# A Nanobody on the Strand and Helix of a Sigma 54 Modulation Protein

## The surface of the target

The surface to be covered lies mostly near the start of the target chain, where a strand, a helix and a few loop residues offer backbone, greasy side chains and charges close together. The target is a putative sigma 54 modulation protein from Ralstonia pickettii, perhaps only one domain of it. The binder is a nanobody, a single antibody domain that reaches its target mainly through three loops, CDR1 to CDR3.

Target sequence: MAVSLDISFQDVPYSKDIEEAVIQQSNQLDHLSEVIARCRVCVIRGQKPLPERKTINVRIDVMTRHHSHVCGIGSDANAGVALRDAFAHVVRLLDGTALPGSEPAAALTRFG

Starting nanobody: EVQLQASGGGLVQPGGSLRLSCAASGINSLRYRMSWYRQAPGKQREVVATIIKDHITTYQDSVEGRFTISRDMAKNTVYLQMNSLKPEDTAVYFCNAEHLRDPRLNYWGQGTQVTVSS

Predicted complex (target, then binder):
Amino acid sequence: MAVSLDISFQDVPYSKDIEEAVIQQSNQLDHLSEVIARCRVCVIRGQKPLPERKTINVRIDVMTRHHSHVCGIGSDANAGVALRDAFAHVVRLLDGTALPGSEPAAALTRFG
Amino acid sequence: EVQLQASGGGLVQPGGSLRLSCAASGINSLRYRMSWYRQAPGKQREVVATIIKDHITTYQDSVEGRFTISRDMAKNTVYLQMNSLKPEDTAVYFCNAEHLRDPRLNYWGQGTQVTVSS
């Protein structure tokens, strides 16, 4: 795995389990490692006036080497689901900007 | 024998900087989650920053953008660069090593005091 991660817990207590889930889910980006310059994953407490359910919001900011910025989001009561959704969102956005012609060097692999 | 030798604490004015060092011996720190924790008087010990391998970092919200965790693999040493220090950062800082596959392999260094006061 070559993608550098910066993980931030914002208004959420640190959790080793969530940290490990971020690392495991970040494997979805492995085929994009030559496109990605920076990846920041923010795990954020959802603020809900109503209803009583607590959510975890995940925001993933990716800066590419070509100065593109994409932001994937996920929100769920289960942090694992929120992470999965956020990473899948990033992959869809980056695959939409990925270069065709995957046979040369450093080609992006379609994930779907 | 596993030892985590923490150093670099001190007294600084608000806005100042310090660099903490945690020299590890008796373990290969690449197999461990290396963390800095801090404990202020009357508060629970809390994680400040964590590094896994050389490219996965985690920060507490209150230090994001001001603190940087890093390592020197040749010296088996982990650093915490603390910039823009605030009185709220006053605490005893501890280095921790927890094995990535066996959390029962968990070691603590002695604390180093950081005091930020005007």

Residues are numbered sequentially along each chain, not by an antibody scheme. The structures and binding effects described here are all computed, not measured; plausible as they are, they remain predictions.

In the starting model, CDR2 of the binder runs along the target strand from Leu5 to Gln10, with backbone hydrogen bonds to Leu5, Ile7 and Phe9. The target's helix presents Lys16, Glu19, Glu20 and Ile23. Binder Arg33 and Glu98 meet its charged residues, while binder Ile56 meets Ile23. Which of these side chains matter, and which could be improved?

## Arg33 and the middle of CDR2

Problem: The first mutant is R33N/T58W. In the parent sequence, Arg33 in CDR1 packs against target Lys16 and forms salt bridges with Glu19 and Glu20. Thr58 in CDR2 packs against Ile7, Phe9 and Tyr14 and hydrogen-bonds to Glu19. What happens when one site loses its charge and the other gains a large aromatic ring?

Solution: Computed binding goes down a long way, and the parent sequence stays. The model cannot place this mutant reliably, so there are no new contacts to read. Asn has no charge to offer the two glutamates, but with two substitutions made together, the blame cannot be divided.

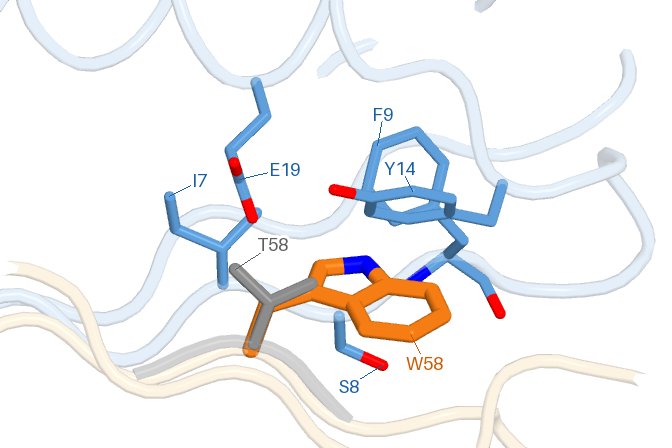
Close-up of T58W laid onto the earlier design's pose, with the old side chain gray, the new one orange and target residues Ile7, Ser8, Phe9, Tyr14 and Glu19 blue. In every panel, a dashed line is a polar contact in that particular model; the description keeps to bonds found in a majority of the models.

Problem: Now take R33N by itself, with Thr58 left in place. Arg33 has the same partners as before: Lys16, Glu19 and Glu20. Is this one substitution enough to upset the complex?

Solution: It is. Computed binding again drops far, without a dependable placement, and the substitution is dropped. The likely reason is the lost positive charge beside two acidic residues. T58W therefore remains unjudged, since R33N alone does this much harm.

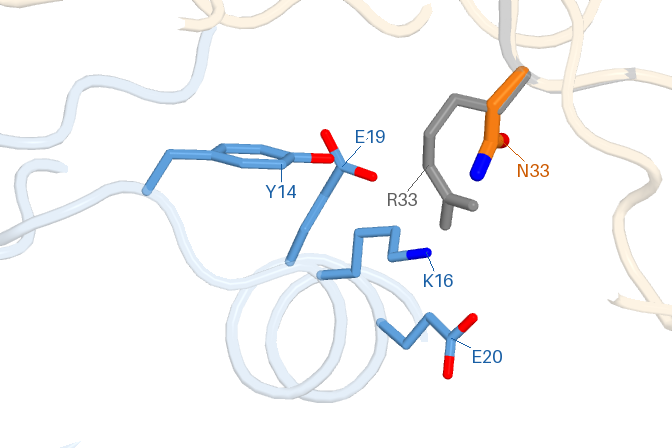
Close-up of R33N laid onto the earlier design's pose, with target residues Tyr14, Lys16, Glu19 and Glu20.

Problem: Ile56 in CDR2 packs against target Leu5 and Ile23, one from the strand and one from the helix. The mutant is I56R. Can a long, charged side chain take over from a greasy one here?

Solution: Not according to the model. Computed binding falls steeply, no trustworthy pose emerges, and the parent sequence is kept. A charge is probably a poor match for two nonpolar neighbors.

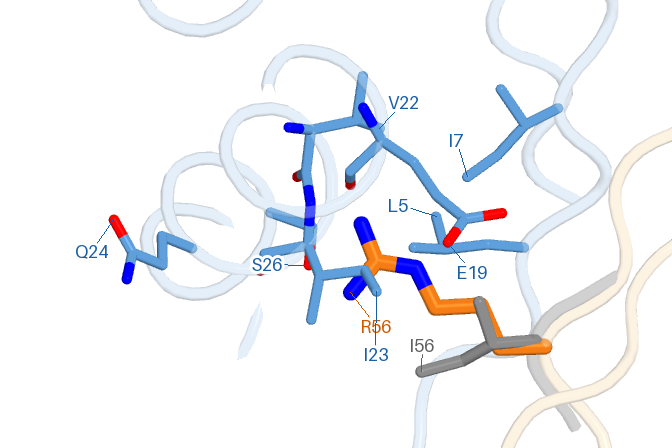
Close-up of I56R laid onto the earlier design's pose, with target residues including Leu5, Ile7, Glu19 and Ile23.

Problem: The next position along is Thr57. Its backbone pairs with Leu5 and Ile7, and its side chain hydrogen-bonds to the backbone of Leu5. The mutant is T57R. What does an arginine do at this spot?

Solution: Computed binding goes up by a large margin, so Arg57 joins the parent sequence. The backbone pairing survives, while the new side chain forms a salt bridge with target Asp6 and a hydrogen bond to Ser4. Elsewhere, Tyr59 no longer packs against Asp6, nor Glu64 against Arg40. The attraction between Arg57 and Asp6 is a likely source of the gain.

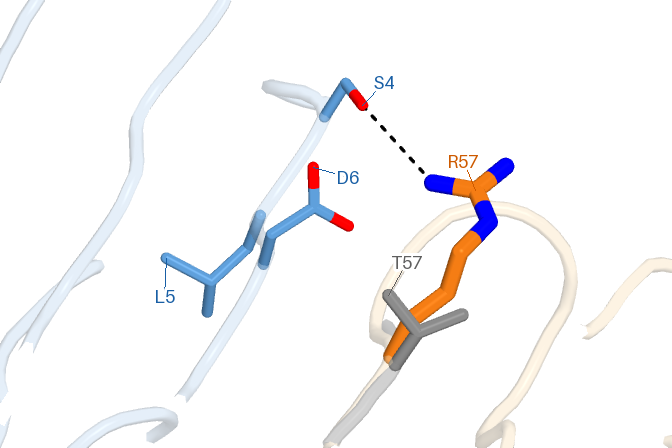
Close-up of T57R, with target residues Ser4, Leu5 and Asp6.

Problem: Lys53 also belongs to CDR2, but it has no steady contact with the target. The mutant is K53G, which removes the whole side chain. Does the complex notice?

Solution: Computed binding stays level, and the parent sequence is unchanged. Gly53 touches nothing on the target either, which fits a side chain that was contributing little.

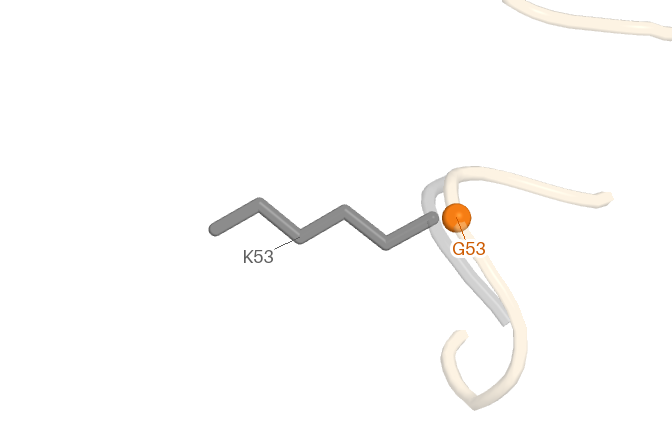
Close-up of K53G, where no target residue is close enough to be drawn.

## Where the loops meet the helix and strand

Problem: Return to Arg33, still packed on Lys16 and bridged to Glu19 and Glu20. The mutant is R33F. Could a large aromatic ring make up for the missing charge?

Solution: Computed binding goes down sharply, and the substitution is not kept. Once more the pose cannot be trusted. Phe has bulk but no charge, so it probably leaves the two glutamates without a partner.

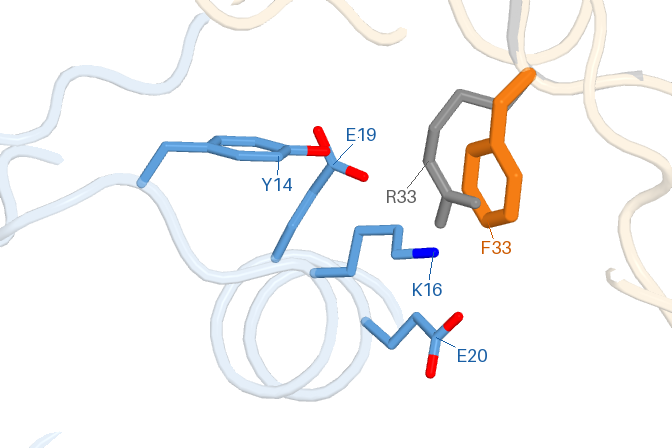
Close-up of R33F laid onto the earlier design's pose, with target residues Tyr14, Lys16, Glu19 and Glu20.

Problem: This mutant is I56R/E98P. Ile56 still packs against Leu5 and Ile23, and Glu98 in CDR3 both packs against Lys16 and forms a salt bridge with it. With Arg57 now next door, how does the pair fare?

Solution: Badly: computed binding plunges, the model settles on no convincing pose, and the parent sequence stands. I56R was just as damaging alone in the earlier parent, so it may account for much of this. Pro98 would give up the negative charge facing Lys16, but its own effect is not isolated.

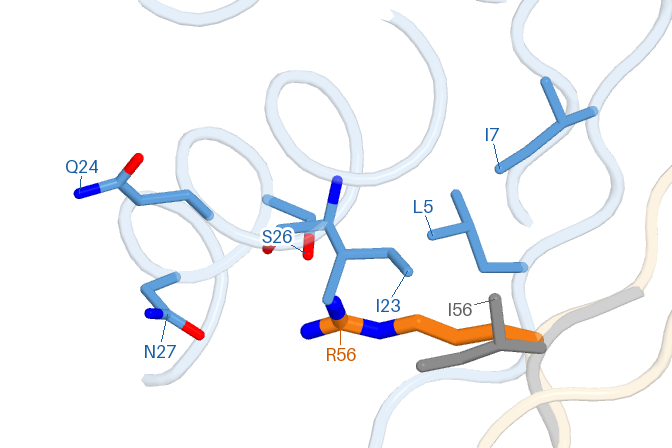
Close-up of I56R laid onto the earlier design's pose, with target residues including Leu5, Ile7, Ile23 and Ser26.

Problem: Consider H55K/I56Y. In the current parent, His55 packs against target Ala2 and pairs through its backbone with Leu5. Ile56 packs against Leu5 and Ile23. Can both neighbors change at once?

Solution: They can, and computed binding goes up clearly. Both substitutions are carried forward. Lys55 keeps the old contacts and adds a hydrogen bond from its side chain to the backbone of Ala2; Tyr56 still covers Leu5 and Ile23. Arg57 loses its hydrogen bond to Ser4. The new polar contact may help, but the two substitutions came together and share the credit.

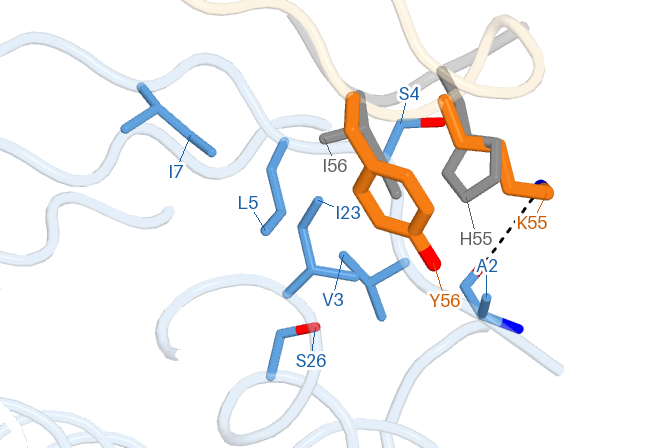
Close-up of H55K and I56Y, with target residues including Ala2, Ser4, Leu5 and Ile23.

Problem: The mutant R33Y/K55L changes CDR1 and CDR2 together. Arg33 holds Lys16, Glu19 and Glu20 as before, and Lys55 has its contacts with Ala2 and Leu5. What if both positive charges go?

Solution: Computed binding goes far down, no pose is dependable, and neither substitution is kept. Tyr33, like Asn and Phe, brings no positive charge to the glutamates, which probably hurts. Whether Leu55 adds to the damage cannot be told.

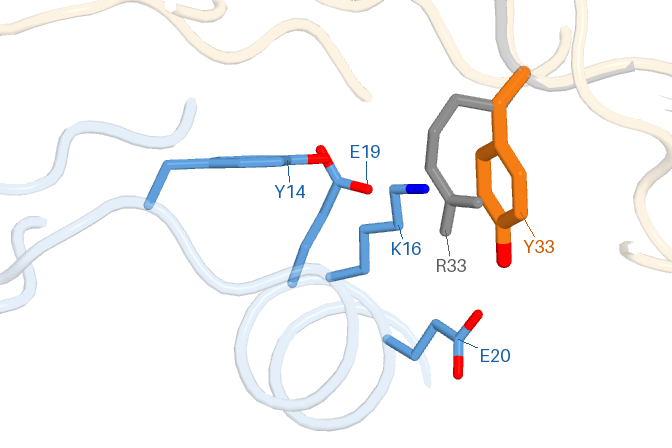
Close-up of R33Y laid onto the earlier design's pose, with target residues Tyr14, Lys16, Glu19 and Glu20.

Problem: R33N comes back, this time in a parent sequence that carries Lys55, Tyr56 and Arg57. Arg33 has the same three partners on the helix. Does the altered CDR2 change the verdict?

Solution: It does not. Computed binding drops as heavily as before, the pose is again unreliable, and Arg33 stays. The changes in CDR2 evidently do not replace the charge lost at this site.

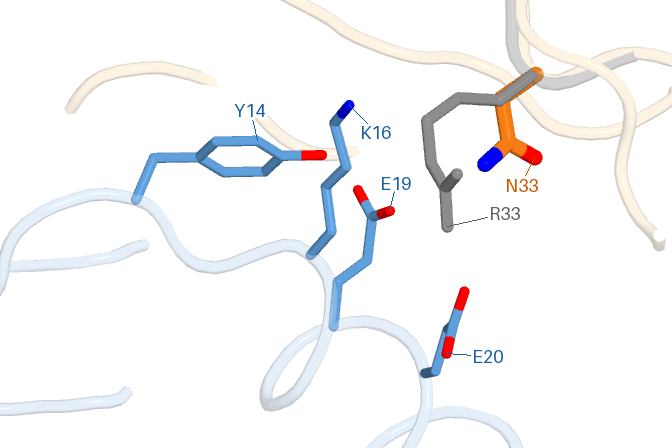
Close-up of R33N laid onto the earlier design's pose, with target residues Tyr14, Lys16, Glu19 and Glu20.

Problem: Glu98 packs against target Lys16 and forms a salt bridge with it. The mutant is E98D, which keeps the negative charge on a shorter side chain. Is that extra length useful?

Solution: Computed binding goes up clearly with the shorter acid, and Asp98 enters the parent sequence. The salt bridge to Lys16 remains, though the packing is gone. Binder Thr50 now packs against Tyr14 and hydrogen-bonds to Glu19, while Arg33 sits close to the like charge of Lys16. The smaller side chain may allow a better overall fit, but the contacts only hint at this.

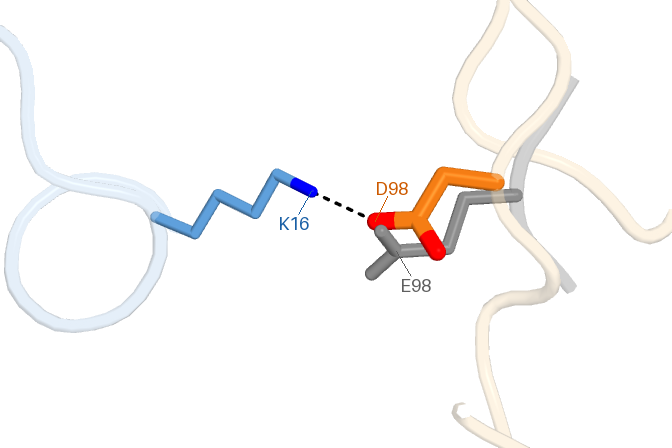
Close-up of E98D, with target residue Lys16.

Problem: Next comes R33G/Y59E. Arg33 now hydrogen-bonds to Tyr14 as well as packing on Lys16 and bridging Glu19 and Glu20. Tyr59 in CDR2 pairs with Ile7 through its backbone. What follows when one side chain vanishes and the other turns acidic?

Solution: A large fall in computed binding, with no pose worth reading. The parent sequence is retained. Gly33 has no side chain with which to reach the glutamates, a probable cause, but the share due to Glu59 is unknown.

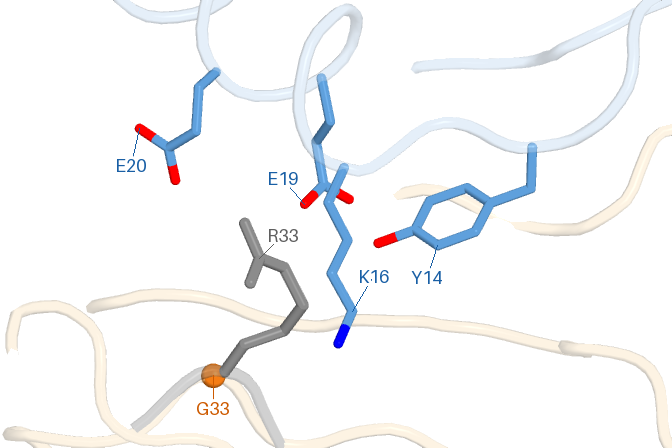
Close-up of R33G laid onto the earlier design's pose, with target residues Tyr14, Lys16, Glu19 and Glu20.

## CDR1, the strand pairing and CDR3

Problem: Arg31 lies in CDR1, two residues from Arg33, yet has no steady contact with the target. The mutant R31D reverses its charge. Does charge count at this distance?

Solution: Computed binding barely moves, and Arg31 is kept. Asp31 makes no steady contact either, so its charge is probably too remote to matter much.

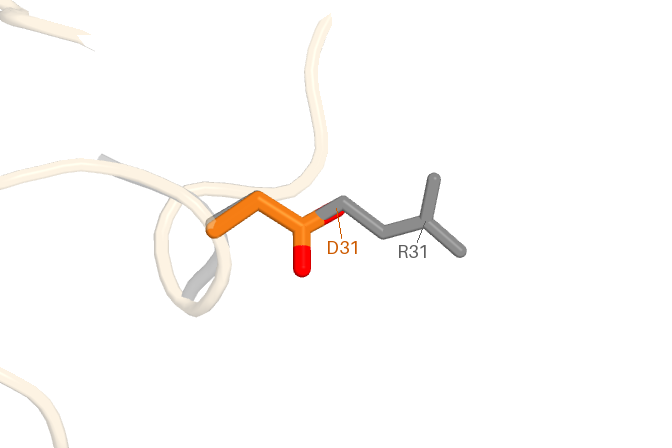
Close-up of R31D, where no target residue is close enough to be drawn.

Problem: Tyr59 is changed on its own this time, as Y59R. Its one listed contact is the backbone pairing with Ile7. Does the complex depend on the tyrosine side chain?

Solution: Apparently not, for computed binding is about the same and the parent sequence remains. Arg59 keeps the pairing with Ile7 and adds one with Phe9. Since these bonds come from the backbone, the side chain is probably of minor importance.

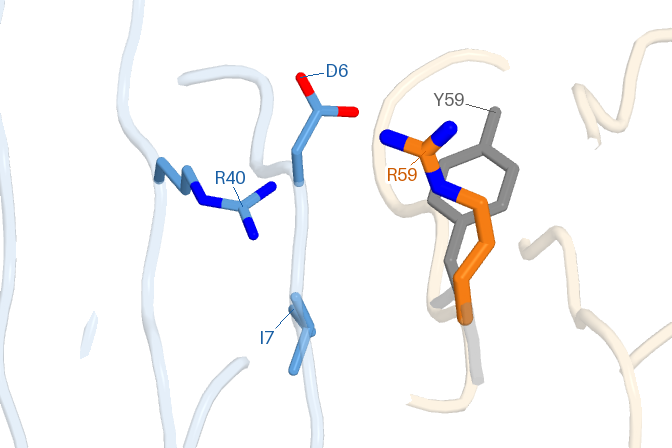
Close-up of Y59R, with target residues Asp6, Ile7 and Arg40.

Problem: R33Q offers a polar side chain longer than Asn but still neutral. Arg33 touches Tyr14, Lys16, Glu19 and Glu20. Will polarity and some extra reach suffice?

Solution: They do not. Computed binding goes down a long way, again without a credible pose, and Arg33 remains. The missing positive charge is the likeliest explanation, as it fits every replacement tried here.

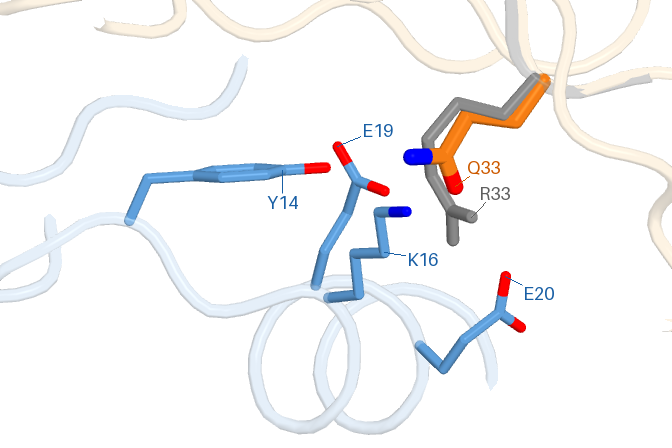
Close-up of R33Q laid onto the earlier design's pose, with target residues Tyr14, Lys16, Glu19 and Glu20.

Problem: Tyr56 packs against Leu5 and Ile23. The mutant Y56L swaps the aromatic ring for a smaller, purely greasy side chain. Does a nonpolar pocket prefer it?

Solution: Computed binding falls far, and Tyr56 is kept. Yet the modelled contacts look richer: Leu56 packs against Leu5, Ile7, Glu19, Val22 and Ile23, and binder Ile52 packs against Glu19 and Ile23. The contacts do not explain this loss.

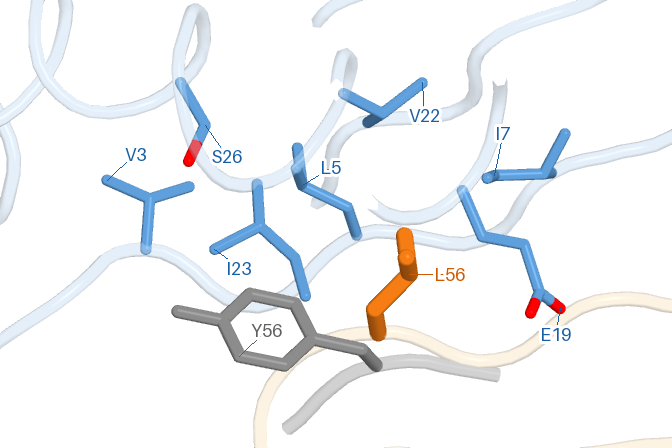
Close-up of Y56L, with target residues including Leu5, Ile7, Glu19, Val22 and Ile23.

Problem: Arg104 sits in CDR3 without a steady target contact. The mutant R104E reverses its charge. Does that register?

Solution: Computed binding is essentially unchanged, and the parent sequence stays. Glu104 makes no steady contact either, in keeping with a position that has little part in the interface.

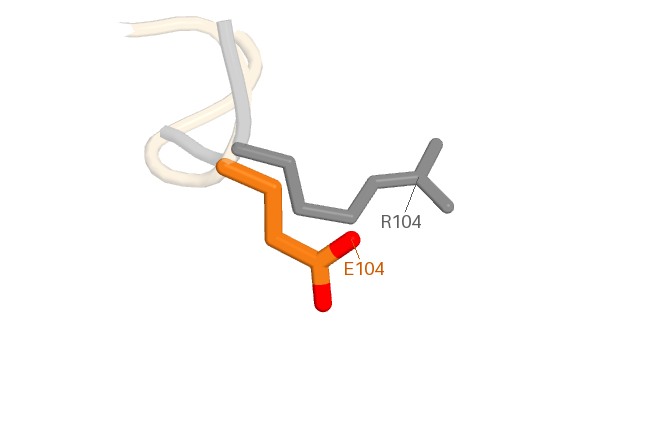
Close-up of R104E, where no target residue is close enough to be drawn.

## The final complex

The best design overall is the parent sequence that carries H55K/I56Y/T57R/E98D. Its computed binding is far above that of the starting nanobody, and its interface is modelled with confidence.

Final nanobody: EVQLQASGGGLVQPGGSLRLSCAASGINSLRYRMSWYRQAPGKQREVVATIIKDKYRTYQDSVEGRFTISRDMAKNTVYLQMNSLKPEDTAVYFCNADHLRDPRLNYWGQGTQVTVSS

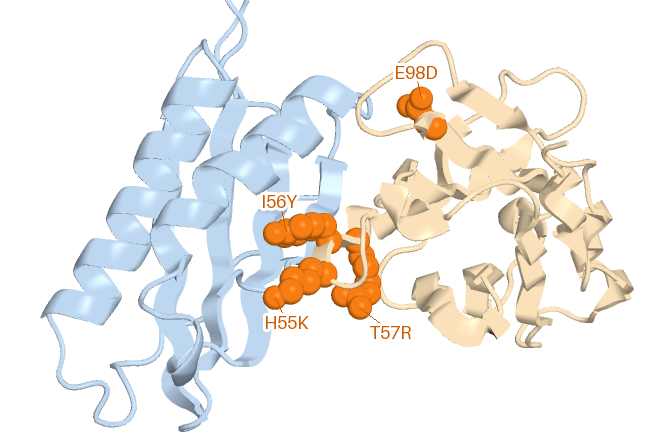
The whole final complex, with the target pale blue, the binder pale orange and the side chains that differ from the start shown as orange spheres.

## What this surface wants from a binder

The predictions favor, above all, a positively charged arginine at position 33, facing Glu19 and Glu20. Asn, Phe and Gln each fail there alone, and Tyr and Gly fail in company; lysine is untested. At position 98 they favor a short acid opposite Lys16, with Asp ahead of Glu. Proline there was tried only beside a harmful partner.

Along the strand, Arg57 is strongly preferred to Thr. Its salt bridge with Asp6 is a reasonable explanation, though that contact is no longer listed in the final model. Position 56 should avoid Arg, and Tyr is much preferred to Leu for reasons the contacts do not show. Lys55 can reach the backbone of Ala2, but its gain was shared with Tyr56. Thr58 packs and hydrogen-bonds well, and Trp there has had no separate test.

At position 59 the backbone pairing seems to count for more than the side chain: Arg is tolerated, while Glu is unresolved. Positions 31, 53 and 104 accept the changes tried and offer little to gain from them. The main things to avoid are losing the positive charge at 33 and placing one at 56.